Substitutions in an antibody Fv modelled against an acyl carrier protein

The target is an acyl carrier protein from Actinomycetes.

Target sequence: MSTDTIEAVRGVVAQHAALERDPATLAPDDDLFDAGMTSHRSVNLMMALEEELDVEFPDSALTRETFTSLRSIATAVDQVRG

Starting antibody Fv: VH: EVQLVESGGGLVQPGGSLRLSCAASGFTFSDYFMSWVRQAPGKGLEWVSVIYDNGITNYADSVKGRFTISRHNSKNTLYLQMNSLRAEDTAVYYCARLEDEDDVWGQGTTVTVSS VL: DIVMTQSPSFLSASVGDRVTITCRASQGNAIYLAWYQQKPGKAPKLLIYAADKLASGVPSRFSGSGSGTEFTLTISSLQPEDFATYYCQQETFKLTVTFGQGTKLEIK

This is the structural model for those sequences.
């Protein structure tokens, strides 16, 4: 797991997830939905991640569990990249 | 007070067209995705279409190519343009704001497609 | 295409009974699963969102559980006002929304 990938994801989350708390305070495993991200915002976040990180998530990665935390998102990004 | 009020339903012949409107009030309309959901007489709920706050849309397969969802954010209005109508499109059409715990539904407007 | 199948389609029960309704998705890639109650002539009312979270103002006798492809709505002690039709609903990251076919709950 690349720490650089987690921090890249944190940056996109800060711009797109509309959390109720400062994204800099998130631990990698903190639940983003508990932090205020809605299902609607998670779809927007997914699209922003694909555009900004130049990845395309496979259908198997498009689950609520994947988008639950910075770490789970970063894991999916790393898996796509290879 | 959050409200959604549908209008534009009526009787139309097969092959005809109809435009539904949904007037929204009590919330920042432009921040939300909006949906149309329909229910044929005596049948279950069927999702029709969604439009996101950024304008991305999707449709149920049964209406794809015939229906067009749109929004006019400065008028707080959601639309559904229905073309090439069929008897199976007969239903009550609901406008809905589906947002996790904050669902809002209108009262519905009835569309009847019959000769 | 994702298909949502509810079980049972029809249920007869008495006040005070514990009732369970199951929803099965043909694929497990939802971002959102909800349960709705609908009474004749009325718009649907949200009961459960995110599979297991109780919507505001909904009595605590309603609960949801499940993950992946199987989800359950439970009413722990059925009340007279609970006789209605219940729908599960999911949304995917591909902007596809699907409702189950419904479960009609009637008084025995």

Residues are numbered sequentially along each chain, not by an antibody convention. The target's site comprises helical residues Ser39 to Asn44, Met46, Met47, Asp59, Arg64 and Phe67, with loop residues Thr38, Leu62 and Thr63. All structures and effects described here come from computation, not from experiment. Each design is made from, and compared with, the best so far, called the incumbent.

The first design combines heavy-chain p.Asp100Asn with light-chain p.Ile31Val. Asp100, in CDR-H3, touches target Thr38 and hydrogen-bonds to the side chain and backbone of Ser39; Ile31, in CDR-L1, touches Ser39 and makes a backbone hydrogen bond to Arg64. The variant is predicted to lose affinity. Val31 preserves its contacts, but Asn100 loses both bonds, and heavy-chain Glu99 loses one to Thr38. A neutral amide may suit these donors less than a carboxylate, although neither substitution is isolated.

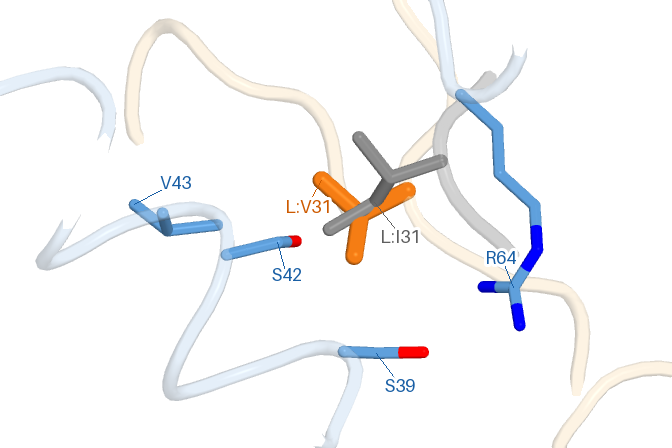
Light-chain p.Ile31Val beside target Ser39, Val43 and Arg64, with the old side chain gray, the new one orange and target residues blue. Only one of the repeated predictions is pictured each time, with dashes for its possible hydrogen bonds; the description keeps to bonds found in a majority of the models.

Light-chain p.Asn29Val/p.Phe93Gln alters Asn29, which grazes target Asp59, Leu62 and Thr63, and CDR-L3 Phe93, which lies against Ser42, Val43, Met46, Leu62, Thr63 and Phe67. Set against the incumbent, its modelled binding is far inferior. The complex cannot be placed reliably, so its contacts are unknown. Putting a polar amide into a largely hydrophobic patch is a plausible cause, but Val29 may contribute.

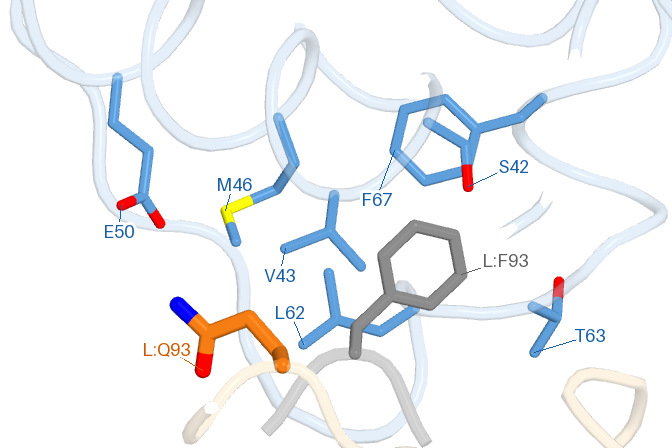
Light-chain p.Phe93Gln with target Val43, Met46, Leu62 and Phe67.

In heavy-chain p.Phe33Tyr/p.Asp53Leu, the outgoing CDR-H1 Phe33 rests on target His40, and CDR-H2 Asp53 forms a salt bridge with Arg41. Swapped into the incumbent, the pair impairs predicted binding. Tyr33 still meets His40, whereas Leu53 finds no lasting partner. The missing charge pair is the likelier explanation.

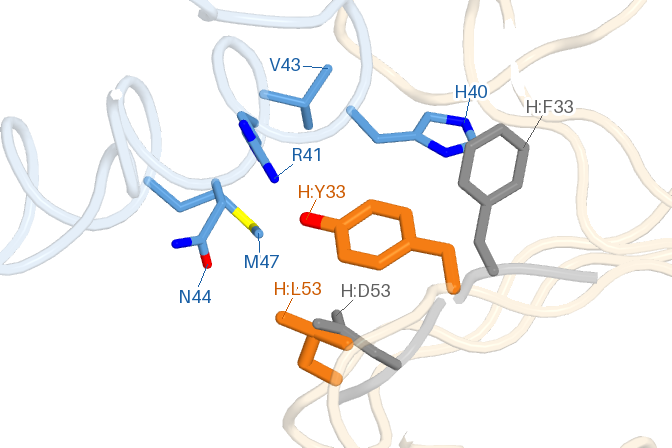
Heavy-chain p.Phe33Tyr/p.Asp53Leu with target His40, Arg41 and Asn44.

Light-chain p.Tyr32Phe removes the hydroxyl from a CDR-L1 ring that touches target Ser39. The computed binding outcome is a wash. Phe32 makes the same contact, suggesting that the hydroxyl adds little.

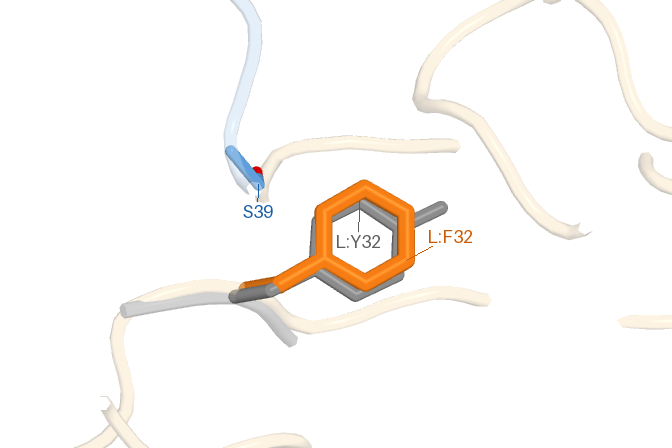
Light-chain p.Tyr32Phe beside target Ser39.

Light-chain p.Tyr32Met replaces that same ring against target Ser39 with a flexible thioether chain. Its predicted affinity comes out ahead, and it becomes the incumbent. Met32 also touches Ser39, so the contacts do not explain the gain. A slimmer side chain may fit more easily than either aromatic ring.

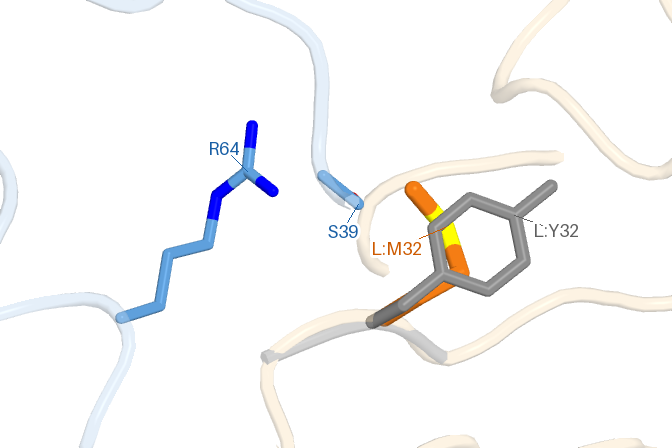
Light-chain p.Tyr32Met with target Ser39 and Arg64.

Next comes heavy-chain p.Phe33Trp/p.Tyr52Leu. In the incumbent, Phe33 touches target His40 and Asn44, while CDR-H2 Tyr52 touches Val43 and Met47. The pair improves modelled binding, and both substitutions are carried forward. Trp33 spans His40, Val43 and Asn44 and hydrogen-bonds to Asn44, while Leu52 retains only Met47. The backbone of heavy-chain Leu98 gains a bond to His40, though light-chain Phe93 and Leu95 draw back from Ser42 and Val43, respectively. The indole offers more surface and a donor, and the smaller leucine may make room for it; their contributions cannot be separated.

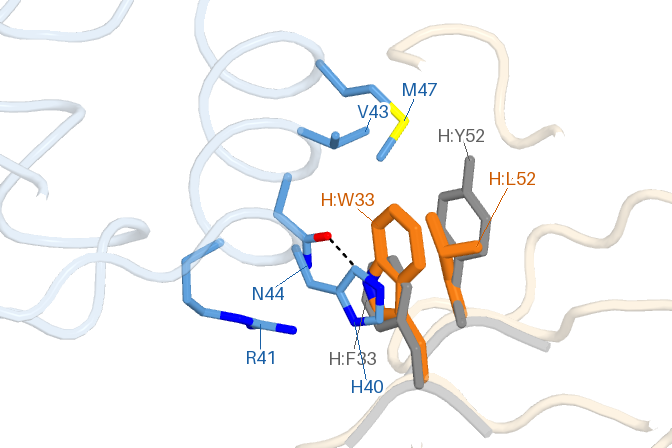
Heavy-chain p.Phe33Trp/p.Tyr52Leu with target His40, Val43, Asn44 and Met47.

Light-chain p.Leu95Met changes a CDR-L3 residue that only brushes target Val43. The variant is expected to keep its affinity, and the incumbent stands. Met95 is equally peripheral, which may explain the tolerance. Heavy-chain Asp31 loses a backbone bond to Arg41 and Leu52 its contact with Met47, without evident cost.

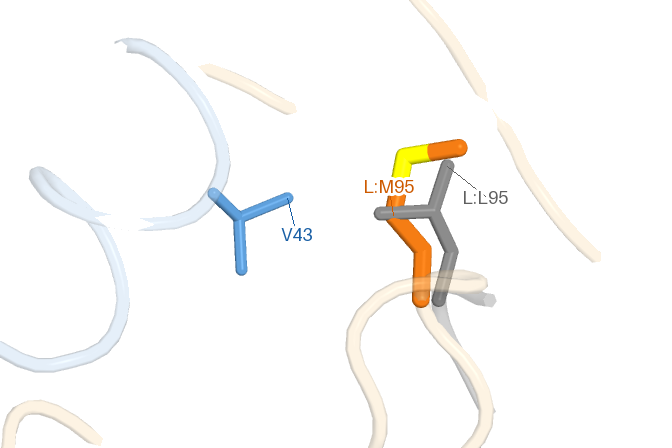
Light-chain p.Leu95Met beside target Val43.

Heavy-chain p.Trp33Val/p.Leu52Phe revisits the tryptophan on target His40, Val43 and Asn44 and the leucine on Met47. Compared with the incumbent, its predicted binding is inferior. Val33 reaches only His40, while Phe52 leaves Met47 for the three residues the tryptophan had covered. The hydrogen bond from position 33 to Asn44 disappears, as does the Asp31 bond to Arg41. A ring supplied from position 52 apparently cannot replace the indole.

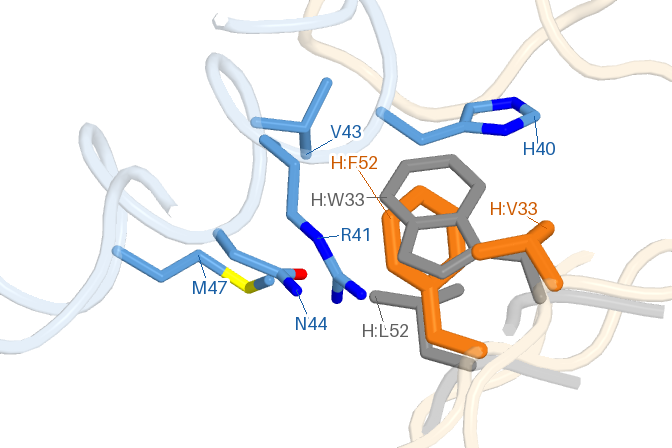
Heavy-chain p.Trp33Val/p.Leu52Phe with target His40, Val43, Asn44 and Met47.

Heavy-chain p.Asp31Lys/p.Asp100Glu alters CDR-H1 Asp31, whose backbone bonds to target Arg41, and Asp100, which engages Thr38 and Ser39. The change impairs computed binding. Glu100 reproduces the aspartate's contacts, but Lys31 barely reaches Arg41, and Leu52 slips off Met47. A positive charge near the arginine may be unfavorable, or the longer glutamate may be strained.

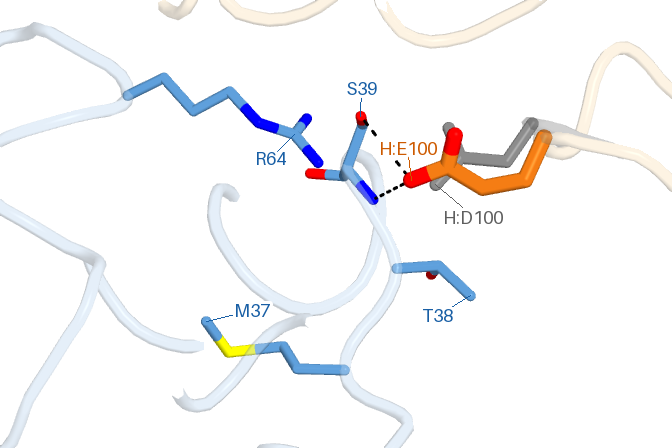
Heavy-chain p.Asp100Glu with target Thr38, Ser39 and Arg64.

Heavy-chain p.Asp31Lys/p.Leu52Trp again changes the residue bonded to target Arg41, now together with the leucine against Met47. The predicted outcome is a large loss of binding. Lys31 keeps the backbone bond this time, and Trp52 touches Val43, Asn44 and Met47, so lost contacts offer no explanation. Crowding beside Trp33 and repulsion between Lys31 and Arg41 are both possible.

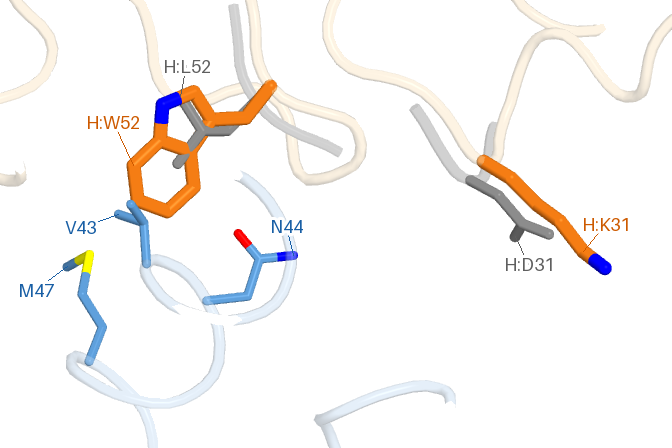
Heavy-chain p.Asp31Lys/p.Leu52Trp with target Val43, Asn44 and Met47.

In heavy-chain p.Asn54Ala/p.Asp100Asn, the outgoing CDR-H2 Asn54 skims target Met47, while Asp100 holds Ser39 through hydrogen bonds. Modelled affinity comes out far behind the incumbent's. Neither new residue maintains contact with the target. Both designs containing Asn100 lose the Ser39 bonds, whereas Glu100 keeps them, suggesting that these bonds depend on a carboxylate.

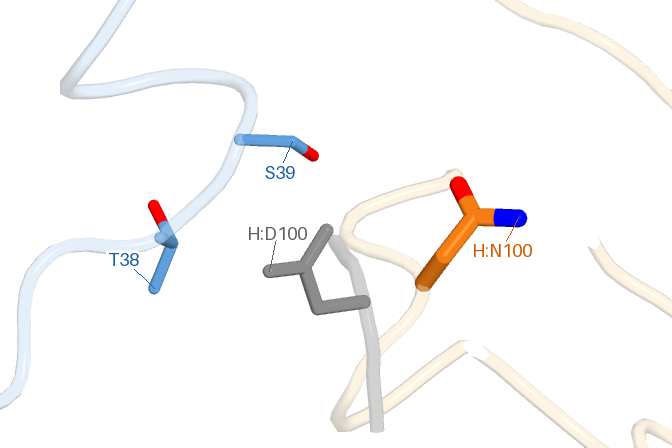
Heavy-chain p.Asp100Asn with target Thr38 and Ser39.

Another design joins heavy-chain p.Leu52Phe to light-chain p.Ile31Met. Leu52 touches target Met47; Ile31 now touches Ser39 and Val43, with backbone bonds to Ser39 and Arg64. The combination sharply reduces predicted binding. Phe52 contacts both Val43 and Met47, and Met31 keeps everything except the bond to Ser39. Such modest changes do not clearly explain the loss. A ring at 52 may crowd Trp33, or position 31 may prefer a beta-branched side chain.

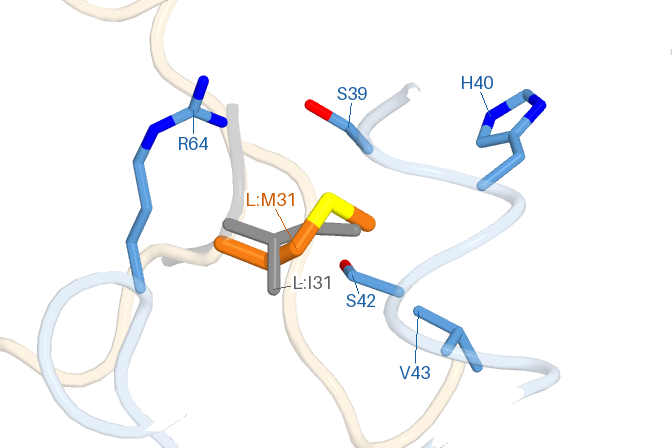
Light-chain p.Ile31Met with target Ser39, Val43 and Arg64.

Heavy-chain p.Ile56Leu is paired with light-chain p.Phe93Ile. Ile56, in CDR-H2, rests on target Met47, and Phe93 on Val43, Met46, Leu62, Thr63 and Phe67. The variant is predicted to lose much of its affinity. Leu56 retains Met47, and Ile93 loses only Thr63. Taken with the glutamine design, this suggests that the patch needs a broad ring as well as hydrophobicity, although position 93 is never changed alone.

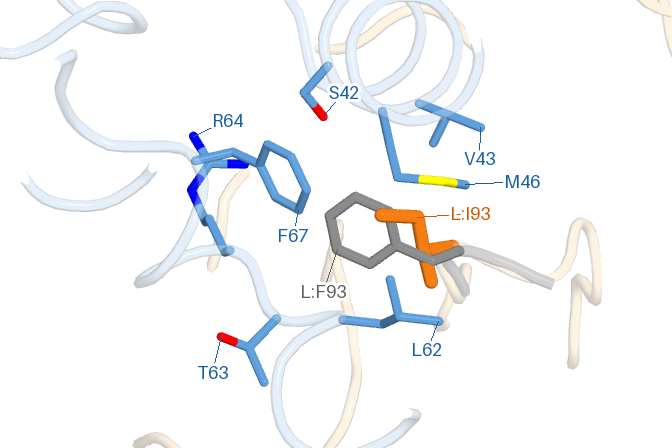
Light-chain p.Phe93Ile with target Val43, Met46, Leu62, Thr63 and Phe67.

Heavy-chain p.Leu98Thr changes a CDR-H3 residue whose backbone bonds to target His40. Its computed binding is indistinguishable from that of the incumbent, which is retained. Thr98 scarcely meets His40, and the bonds from heavy-chain Glu99 to His40 and Asp31 to Arg41 vanish, while light-chain Leu95 gains contact with Met47. Those bonds may be dispensable, or the new packing may compensate.

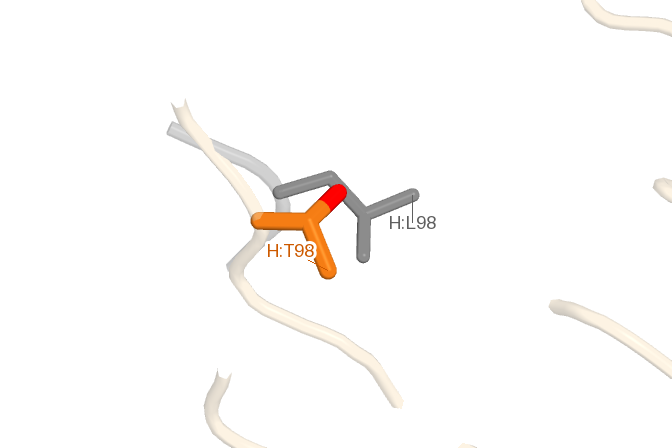
Heavy-chain p.Leu98Thr, with no target residue near enough to be drawn.

Light-chain p.Gly28Leu/p.Ile31Val alters CDR-L1 Gly28, which has no stable target contact, and Ile31, which engages Ser39, Val43 and Arg64. Swapped into the incumbent, it boosts predicted binding, and both substitutions are kept. Leu28 lightly touches Leu62 and Thr63; Val31 loses the Ser39 bond but keeps its other contacts. Light-chain Asn29 now reaches Leu62, and Phe93 reaches Arg64. The loop may settle more closely against the target, but neither substitution can be credited alone. Val31 also appeared in the first design, which points further toward Asn100 as the liability there.

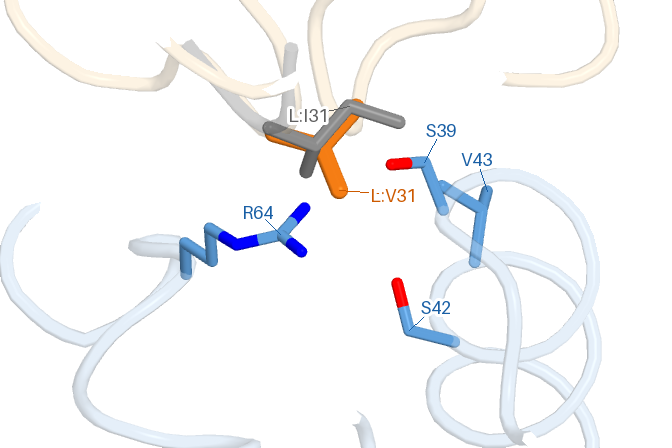
Light-chain p.Ile31Val with target Ser39, Ser42, Val43 and Arg64.

This design is the best overall, with a confidently modelled interface and predicted binding far better than at the start. It carries heavy-chain p.Phe33Trp/p.Tyr52Leu and light-chain p.Gly28Leu/p.Ile31Val/p.Tyr32Met.

Final sequence: VH: EVQLVESGGGLVQPGGSLRLSCAASGFTFSDYWMSWVRQAPGKGLEWVSVILDNGITNYADSVKGRFTISRHNSKNTLYLQMNSLRAEDTAVYYCARLEDEDDVWGQGTTVTVSS VL: DIVMTQSPSFLSASVGDRVTITCRASQLNAVMLAWYQQKPGKAPKLLIYAADKLASGVPSRFSGSGSGTEFTLTISSLQPEDFATYYCQQETFKLTVTFGQGTKLEIK

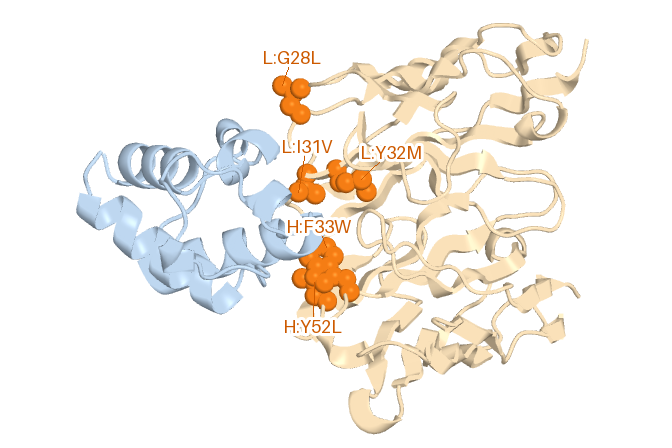
The whole final complex, with the target pale blue, the binder pale orange and side chains that differ from the start as orange spheres.

For this target, the predictions favor an aromatic ring at light-chain 93, against the patch formed by target Val43, Met46, Leu62 and Phe67. They favor tryptophan at heavy-chain 33, covering target His40, Val43 and Asn44, paired with a smaller aliphatic residue at 52 facing Met47. Charged and polar anchors persist around this core: heavy-chain Asp53 meets target Arg41, heavy-chain Glu99 and Asp100 engage Thr38, Ser39 and His40, and light-chain Lys94, never varied, pairs with Asp59. In CDR-L1, methionine is preferred to a ring at 32, and leucine at 28 is favored together with valine at 31.

The predictions disfavor designs that remove the acids at heavy-chain 53 or 100, put lysine at heavy-chain 31, shrink heavy-chain 33, place a large ring at heavy-chain 52 beside the tryptophan, or replace light-chain Phe93. These cautions rest on paired substitutions, so individual blame remains an inference.